Tuning a nanobody against a DUF3253 domain-containing protein

The starting design was a 122-residue nanobody (VHH) set against a DUF3253 domain-containing protein from Methylovirgula sp. 4M-Z18. All structures and binding outcomes described here were computed, not measured.

Target sequence: MDDILIAMCADVGAEKTIDPIAAAKAAGEARGGDELAWRSLLTEVRQTAVGLARQGKLVIYRKGKPADPDDFRGVYRIGLPRSE

Starting nanobody sequence: QVQLAESGGGLVQAGGSLRLSCAASGRTSNIIVMGWFRQAPGKERDFVAGILGRSGITYYADSVKGRFTITRDNYKNTLYLQMDSLKPEDTAVYYCKGLVLDWDPEESYDVWGQGTLVTVSS

This is the structural model for those sequences.
Amino acid sequence: MDDILIAMCADVGAEKTIDPIAAAKAAGEARGGDELAWRSLLTEVRQTAVGLARQGKLVIYRKGKPADPDDFRGVYRIGLPRSE
Amino acid sequence: QVQLAESGGGLVQAGGSLRLSCAASGRTSNIIVMGWFRQAPGKERDFVAGILGRSGITYYADSVKGRFTITRDNYKNTLYLQMDSLKPEDTAVYYCKGLVLDWDPEESYDVWGQGTLVTVSS
């Protein structure tokens, strides 16, 4: 899971983000699941994104702004850290 | 607006080889994952192989590992599936899939080709 999220964020670049459904679909396919396997992976995607954000490797974004990985709810996206 | 078109299906004898192609057109830079799925009659569409981003990280279903090879030609925007040591169990309609990330609004969606039939006879 970690490697998939990092690789996807790197592929789209620091100016863009990915949604959790895209990450879950890629992970489901990597595990040999059918086209619907991603539906059960959304919680693991969130937990993985939180872990990577705590390590400073990725950033959780809400409404285009970085969010606290330990205190956020609702719709989110995942991306690379950006220079300020 | 991404379109996918498969080709290369046909009839082949067990132990033979076949190469499938999937030509991508439109906003192909928005495709972040590509892969192959297959559907035998009366069964669900199963994952075969995928390739992640432009980095080329590949992954395979256990049933095809060591026999099938997925590649992507970024200059031609074409995905390939080289199928070697084919078995009757590989008989299916093979579908190309792209996971597209759009930017206005930001969203992801699947794009599927029309399918190409592969028949492996004993």
């Amino acid at each position: 899971m970690d490697d998939i999220l990092i690789a996807m964020c790197a592929d789209v670049g620091a100016e863009k983000t990915i949604d959790p459904i895209a990450a879950a679909k890629a992970a489901g396919e990597a595990r040999g699941g059918d086209e619907l396997a991603w539906r059960s992976l959304l919680t693991e995607v969130r937990q993985t994104a939180v872990g990577l954000a705590r390590q400073g490797k990725l950033v959780i974004y809400r409404k285009g702004k970085p969010a606290d990985p330990d205190d956020f709810r609702g719709v989110y996206r995942i991306g690379l850290p950006r220079s300020e | 607006q991404v379109q996918l078109a498969e080709s290369g299906g046909g009839l082949v004898q067990a132990g033979g080889s076949l190469r499938l192609s999937c030509a991508a057109s439109g906003r192909t830079s928005n495709i972040i994952v590509m892969g192959w799925f297959r559907q035998a009659p009366g069964k669900e569409r199963d994952f075969v192989a995928g390739i992640l981003g432009r980095s080329g990280i590949t992954y395979y279903a256990d049933s095809v590992k060591g026999r099938f090879t997925i590649t992507r030609d970024n200059y031609k925007n074409t995905l390939y599936l080289q199928m070697d040591s084919l078995k009757p169990e590989d008989t299916a309609v093979y579908y190309c899939k792209g996971l597209v990330l759009d930017w206005d609004p930001e969203e992801s969606y699947d794009v599927w080709g029309q399918g190409t039939l592969v028949t492996v006879s004993s």

Residues are numbered sequentially along each chain, not by an antibody scheme. The nanobody's CDR3 lay along a target helix and the loop before it. Its K97 and D110 formed salt bridges with the target's E29 and K25, L99 and S108 rested on A22, and L101 and W103 covered I18, V12 and K16. Its E106 paired with R77 on a target strand. From CDR2, R54 reached D11 on the target's first helix and Y59 lay against A30. The framework took part too, with F37, R45, F47 and W112 gathered around the target's E29, G32 and E35. Each trial made one change to the current lead, which at first was this design.

The first trial was L99S, in CDR3, where the leucine packed against the target's A22 and K25. Computed binding went down sharply, and the variant could not be placed on the target with confidence. Serine is short and polar, so it probably could not replace leucine's nonpolar contact with the helix. The leucine stayed.

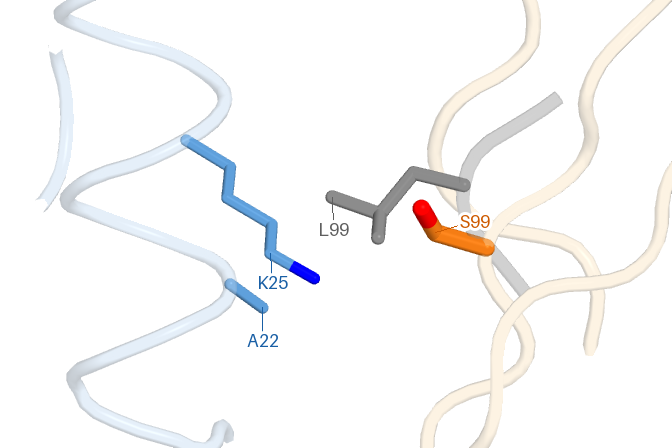
L99S beside the target's A22 and K25, with the old side chain in gray, the new one in orange and target residues in blue, as in all the close-ups. Throughout, dashed lines are the polar contacts of just the one model drawn; the text counts only contacts that most of the models share.

Next came E106W, also in CDR3. The glutamate lay against the target's R77 and formed a salt bridge with it. Predicted binding was essentially unchanged, and the starting design remained the current lead. The tryptophan hydrogen-bonded to R77 through its backbone, while the nanobody's W103 lost touch with the target's V12. Either the salt bridge mattered little or the new bond made up for it.

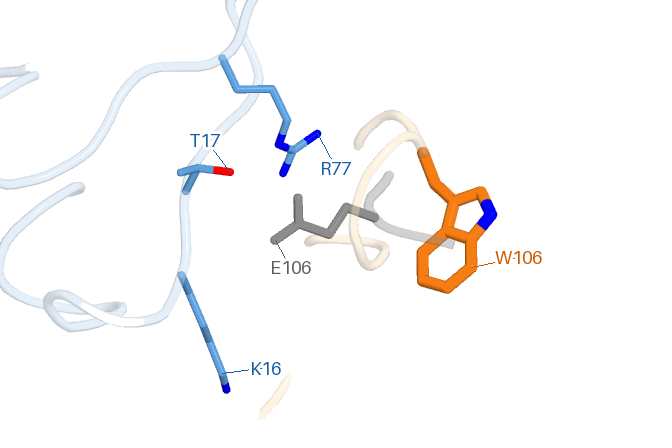
E106W with the target's K16, T17 and R77.

P105G changed the neighboring CDR3 proline, which had no consistent contact with the target. The variant came out ahead in the prediction and became the current lead. The glycine only grazed the target's R77, but contacts shifted around it. The nanobody's E106 traded packing on R77 for a backbone hydrogen bond, and S55 gained a backbone hydrogen bond to the target's D11. Meanwhile L99 and W103 lost their packing on K25 and V12, and the framework's D46 drew near the target's like-charged D34. Proline restricts the backbone and glycine frees it, so the loop may have settled more comfortably.

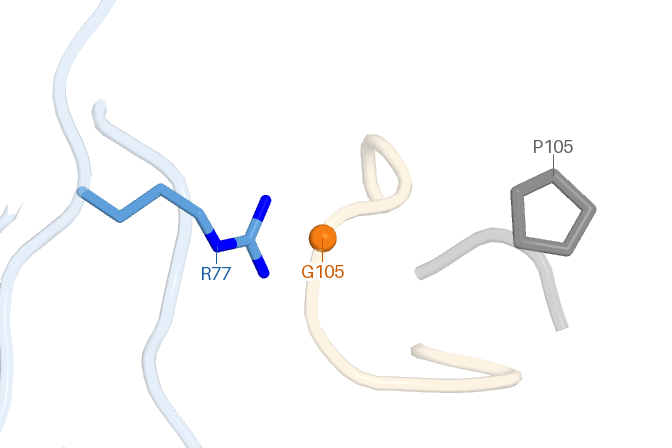
P105G near the target's R77, with the old binder superimposed on the new pose.

S108I replaced a CDR3 serine that hydrogen-bonded to the target's D19 through both its backbone and its side chain. The result was a large predicted loss, with no reliable pose, and the change was dropped. Isoleucine has no hydroxyl to offer the aspartate, and its branched bulk may also have kept the backbone from approaching.

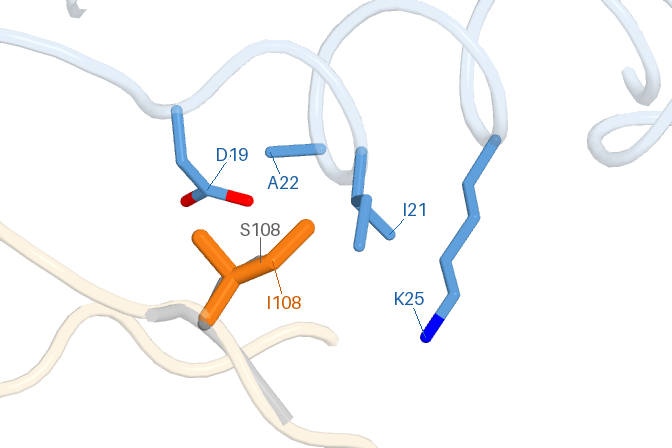
S108I with the target's D19, I21, A22 and K25, the variant overlaid on the earlier design's pose.

In CDR2, Y59R exchanged a tyrosine that packed on the target's E29 and A30 and hydrogen-bonded to E29. This was predicted to weaken binding, so the tyrosine was kept. The arginine still touched A30 but formed no salt bridge with E29, and the framework's E44 moved close to the target's acidic D34. A positive charge near a glutamate does not guarantee a pairing, and the rigid ring probably served better by supplying a packing surface and a well-placed hydroxyl together.

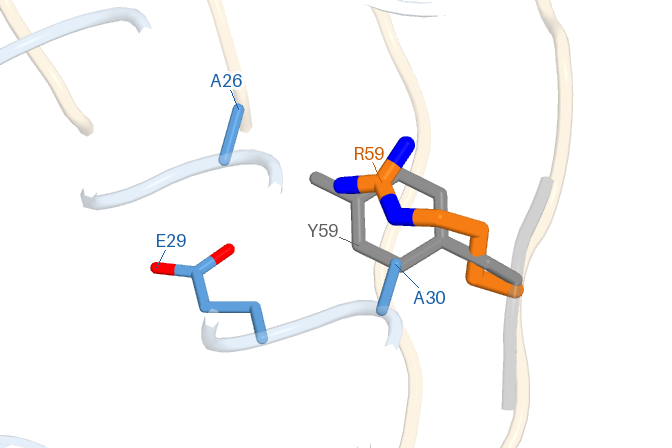
Y59R beside the target's A26, E29 and A30.

S108D returned to the serine bonded to the target's D19. Computed binding fell steeply, no dependable pose emerged, and the current lead stood. Aspartate is fairly small, but it would bring a negative charge up against D19 and remove the hydrogen-bond donor that the serine side chain provided.

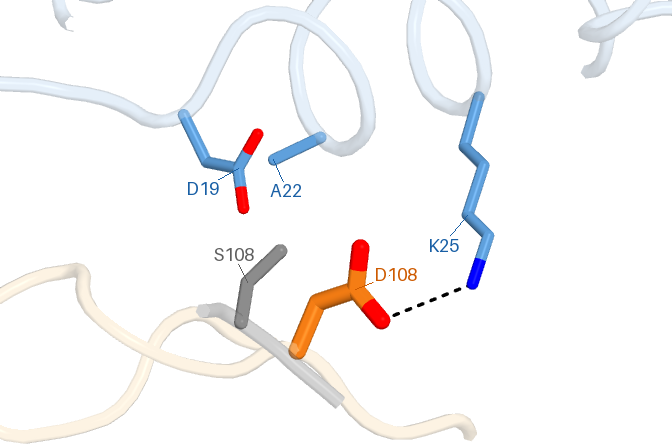
S108D with the target's D19, A22 and K25.

L52V shortened a CDR2 leucine that lightly touched A7, M8 and D11 on the target's first helix. The variant came out behind in the prediction and was set aside. The valine brushed I4, M8 and A30 instead. Although the nanobody's I32 and L99 gained packing on M8 and K25, its R45 lost the salt bridge to E35 and S55 lost its backbone bond to D11. Leucine's extra reach may have helped seat the nanobody in a way that supported those polar contacts.

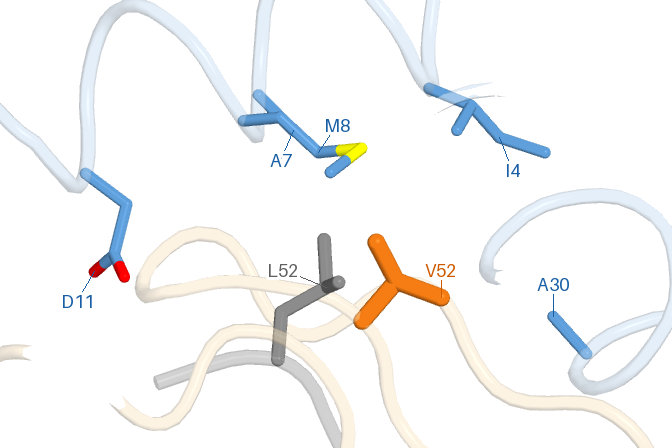
L52V among the target's I4, A7, M8, D11 and A30.

S108T added a methyl group to the serine that held the target's D19. It was expected to reduce affinity greatly, gave no trustworthy pose and was not kept. Threonine retains a hydroxyl, so that group alone was evidently not enough. Together with the isoleucine and aspartate results, this suggests a tight site with room for serine and little more.

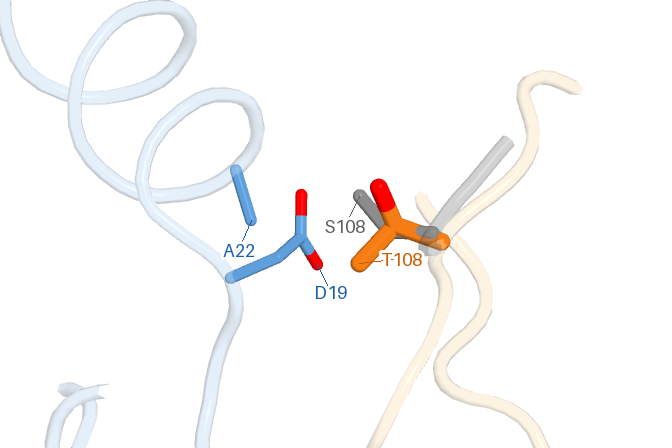
S108T with the target's D19 and A22, the variant overlaid on the earlier design's pose.

The next trial, S55Y, altered a CDR2 serine whose backbone and side chain both hydrogen-bonded to the target's D11. Computed binding went down, and the serine stayed. The tyrosine packed on the target's A7 and A10 but no longer bonded to D11, and the whole pose shifted. The nanobody's L52 reached I4, while its F37 and R45 lost their packing and salt bridge with E35. Making room for the ring seems to have cost more across the interface than the new packing returned.

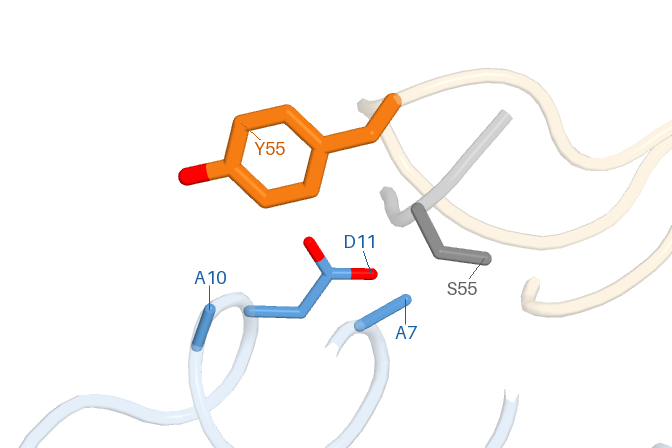
S55Y with the target's A7, A10 and D11, the old binder superimposed on the new pose.

E107N changed a CDR3 glutamate that made only glancing contact with the target's D19, I21 and R77. The prediction showed a loss, leaving the current lead in place. The asparagine still skimmed D19 and R77 but not I21, and the nanobody's L99 and S108 picked up packing on K25 and A22. These contacts do not clearly explain the result, though the loss of a negative charge near R77 may have contributed.

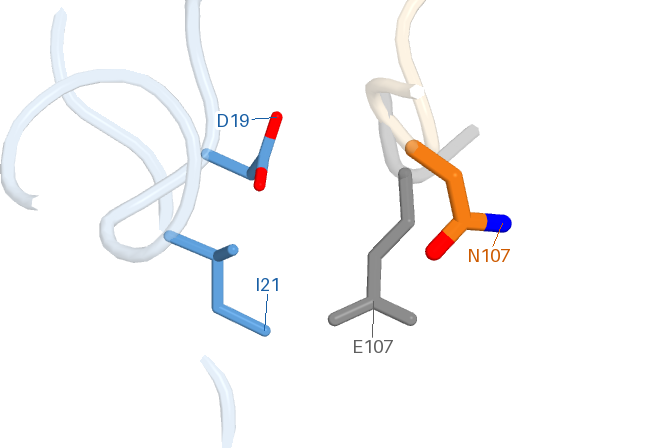
E107N beside the target's D19 and I21.

D104N swapped a CDR3 aspartate for its neutral amide counterpart. The aspartate packed on the target's K16 and hydrogen-bonded to both the backbone and the side chain of T17. The change was predicted to weaken binding and was discarded. Despite its similar size, the asparagine kept no steady contact with the target. This loop probably favors a carboxylate, which accepts hydrogen bonds strongly and complements the nearby K16 and R77.

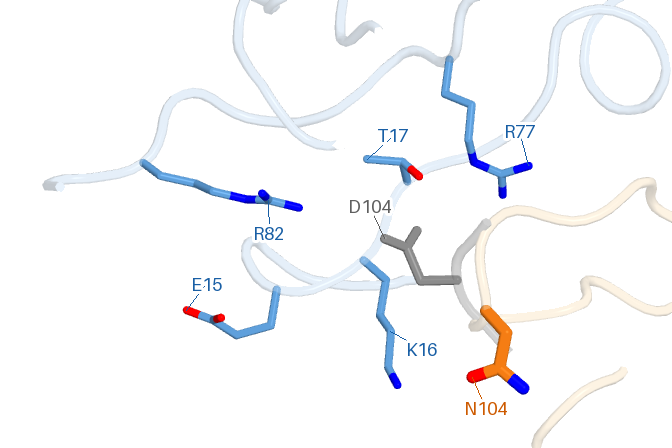
D104N with the target's E15, K16, T17, R77 and R82.

L99P revisited the CDR3 leucine, which in the current lead packed on the target's A22. The variant fell far behind in the prediction, with its position on the target uncertain, and was not carried forward. Proline is nonpolar, but it lacks leucine's reach and its backbone amide hydrogen, so it may have both lost the packing and distorted the base of the loop.

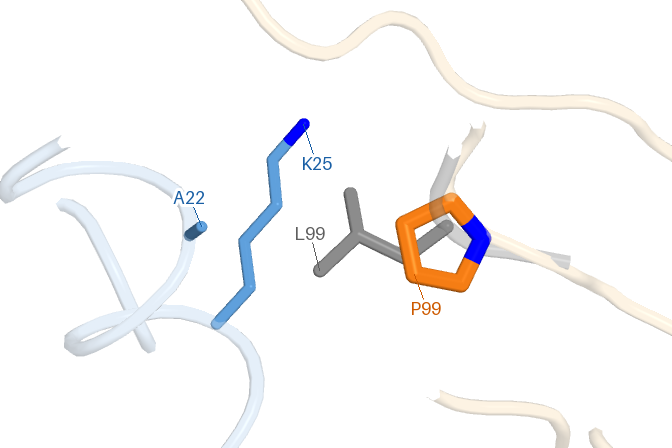
L99P with the target's A22 and K25, the variant overlaid on the earlier design's pose.

I57S replaced a CDR2 isoleucine that just brushed the target's A7. Computed binding dropped heavily and no convincing pose was found, so the isoleucine was retained. So light a contact does not account for so large an effect. The side chain may have helped support the shape of CDR2 itself.

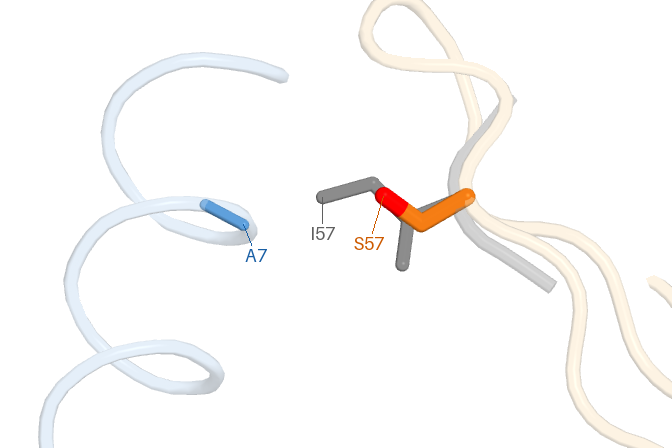
I57S near the target's A7.

D104E lengthened the aspartate that lay on the target's K16 and bonded to T17. This was expected to enhance affinity, and the variant became the current lead, with G105 carried along. The glutamate kept the K16 contact and the hydrogen bonds to T17, added packing on T17 and formed a salt bridge with the target's R77. In CDR2, L52 also settled onto the target's A7. The comparison with asparagine suggests that the charge held the loop, and that one extra methylene let it reach the arginine as well.

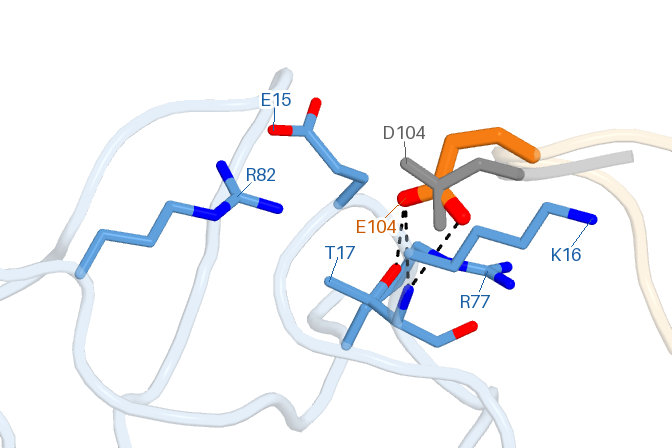
D104E with the target's E15, K16, T17, R77 and R82.

G53P changed a CDR2 glycine that made faint contact with the target's D11. It brought a large predicted gain and was adopted, joining E104 and G105 in the current lead. The proline itself still hardly touched D11. The adjacent L52, however, now packed on the target's M8 and D11, while R54 gave up a hydrogen bond to the backbone of D11. Proline probably held CDR2 in a shape that fitted the helix. This was the reverse of the exchange at position 105, a reminder that the value of stiffness depends on the loop.

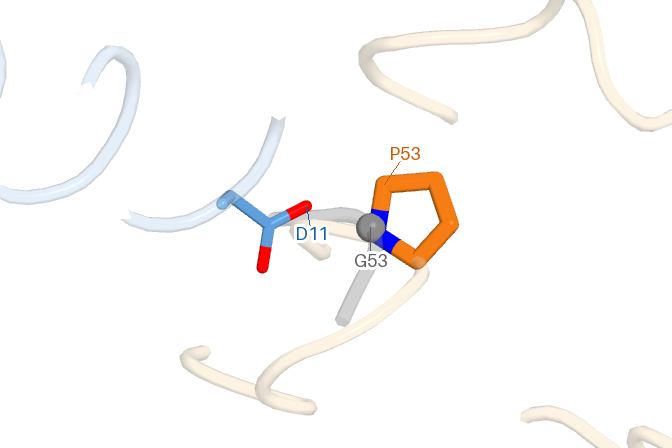
G53P beside the target's D11.

R54Y replaced the next CDR2 residue, an arginine that packed on the target's D11 and hydrogen-bonded to it through the nanobody backbone. Computed binding went down, and the arginine was kept. The tyrosine made the same contacts, so they do not explain the difference. Arginine's positive charge may have suited this acidic spot even without a salt bridge.

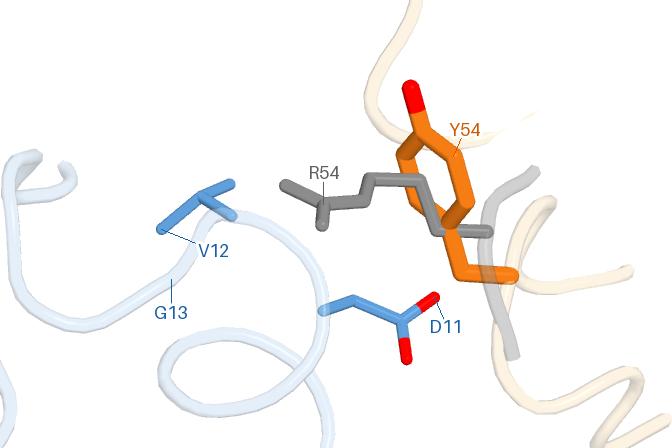
R54Y with the target's D11, V12 and G13.

L99R put a long, charged side chain in place of the leucine resting on the target's A22. It was predicted to weaken binding severely and yielded no credible pose, so the current lead held. Arginine would place a charge against a small nonpolar patch and close to the target's K25. With serine and proline also faring badly, the site appears to need both leucine's shape and its nonpolar character.

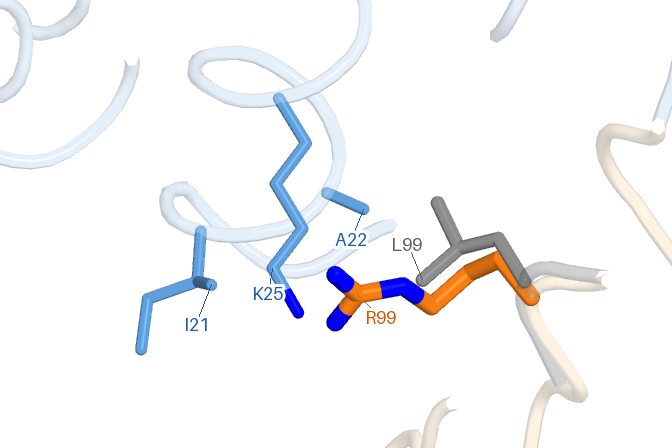
L99R with the target's I21, A22 and K25, the variant overlaid on the earlier design's pose.

The best design overall carried G53P, D104E and P105G. It came out far ahead of the starting design in the prediction, and its interface was modelled with confidence.

Final nanobody sequence: QVQLAESGGGLVQAGGSLRLSCAASGRTSNIIVMGWFRQAPGKERDFVAGILPRSGITYYADSVKGRFTITRDNYKNTLYLQMDSLKPEDTAVYYCKGLVLDWEGEESYDVWGQGTLVTVSS

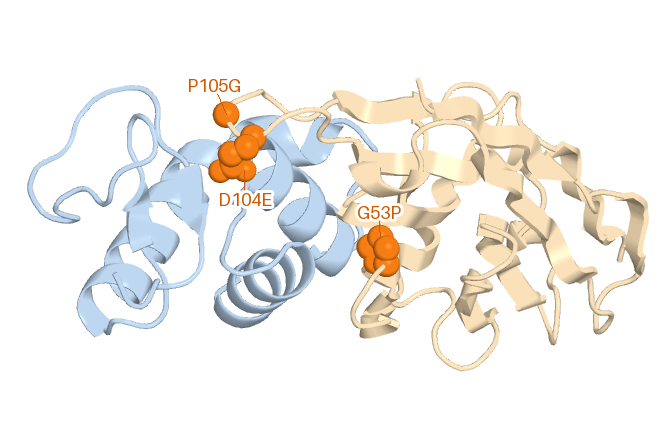
The whole final complex, with the target in pale blue, the nanobody in pale orange and the side chains that differ from the start as orange spheres.

For this target, the predictions favor a CDR3 with leucine at 99 against the target's A22 and serine at 108 bonded to D19. They favor a carboxylate at 104, preferably glutamate, which can hold the target's K16 and T17 while reaching R77. Glycine suited position 105 and glutamate suited 107, whereas 106 tolerated a very different side chain.

In CDR2, the predictions favor proline at 53, leucine at 52 on the target's A7 and M8, and arginine at 54 and serine at 55 around its D11. They also favor isoleucine at 57 and tyrosine at 59, the latter against the target's E29 and A30. The salt bridges from the nanobody's K97, D110 and R45 to the target's E29, K25 and E35 persisted in the best design, although those positions were never varied.

The changes to avoid, by these predictions, are polar, charged or proline replacements at 99, added bulk at 108 or 55, removal of the charge at 54, 104 or 107, and trimming of the nonpolar side chains at 52 and 57, however light their contacts may look.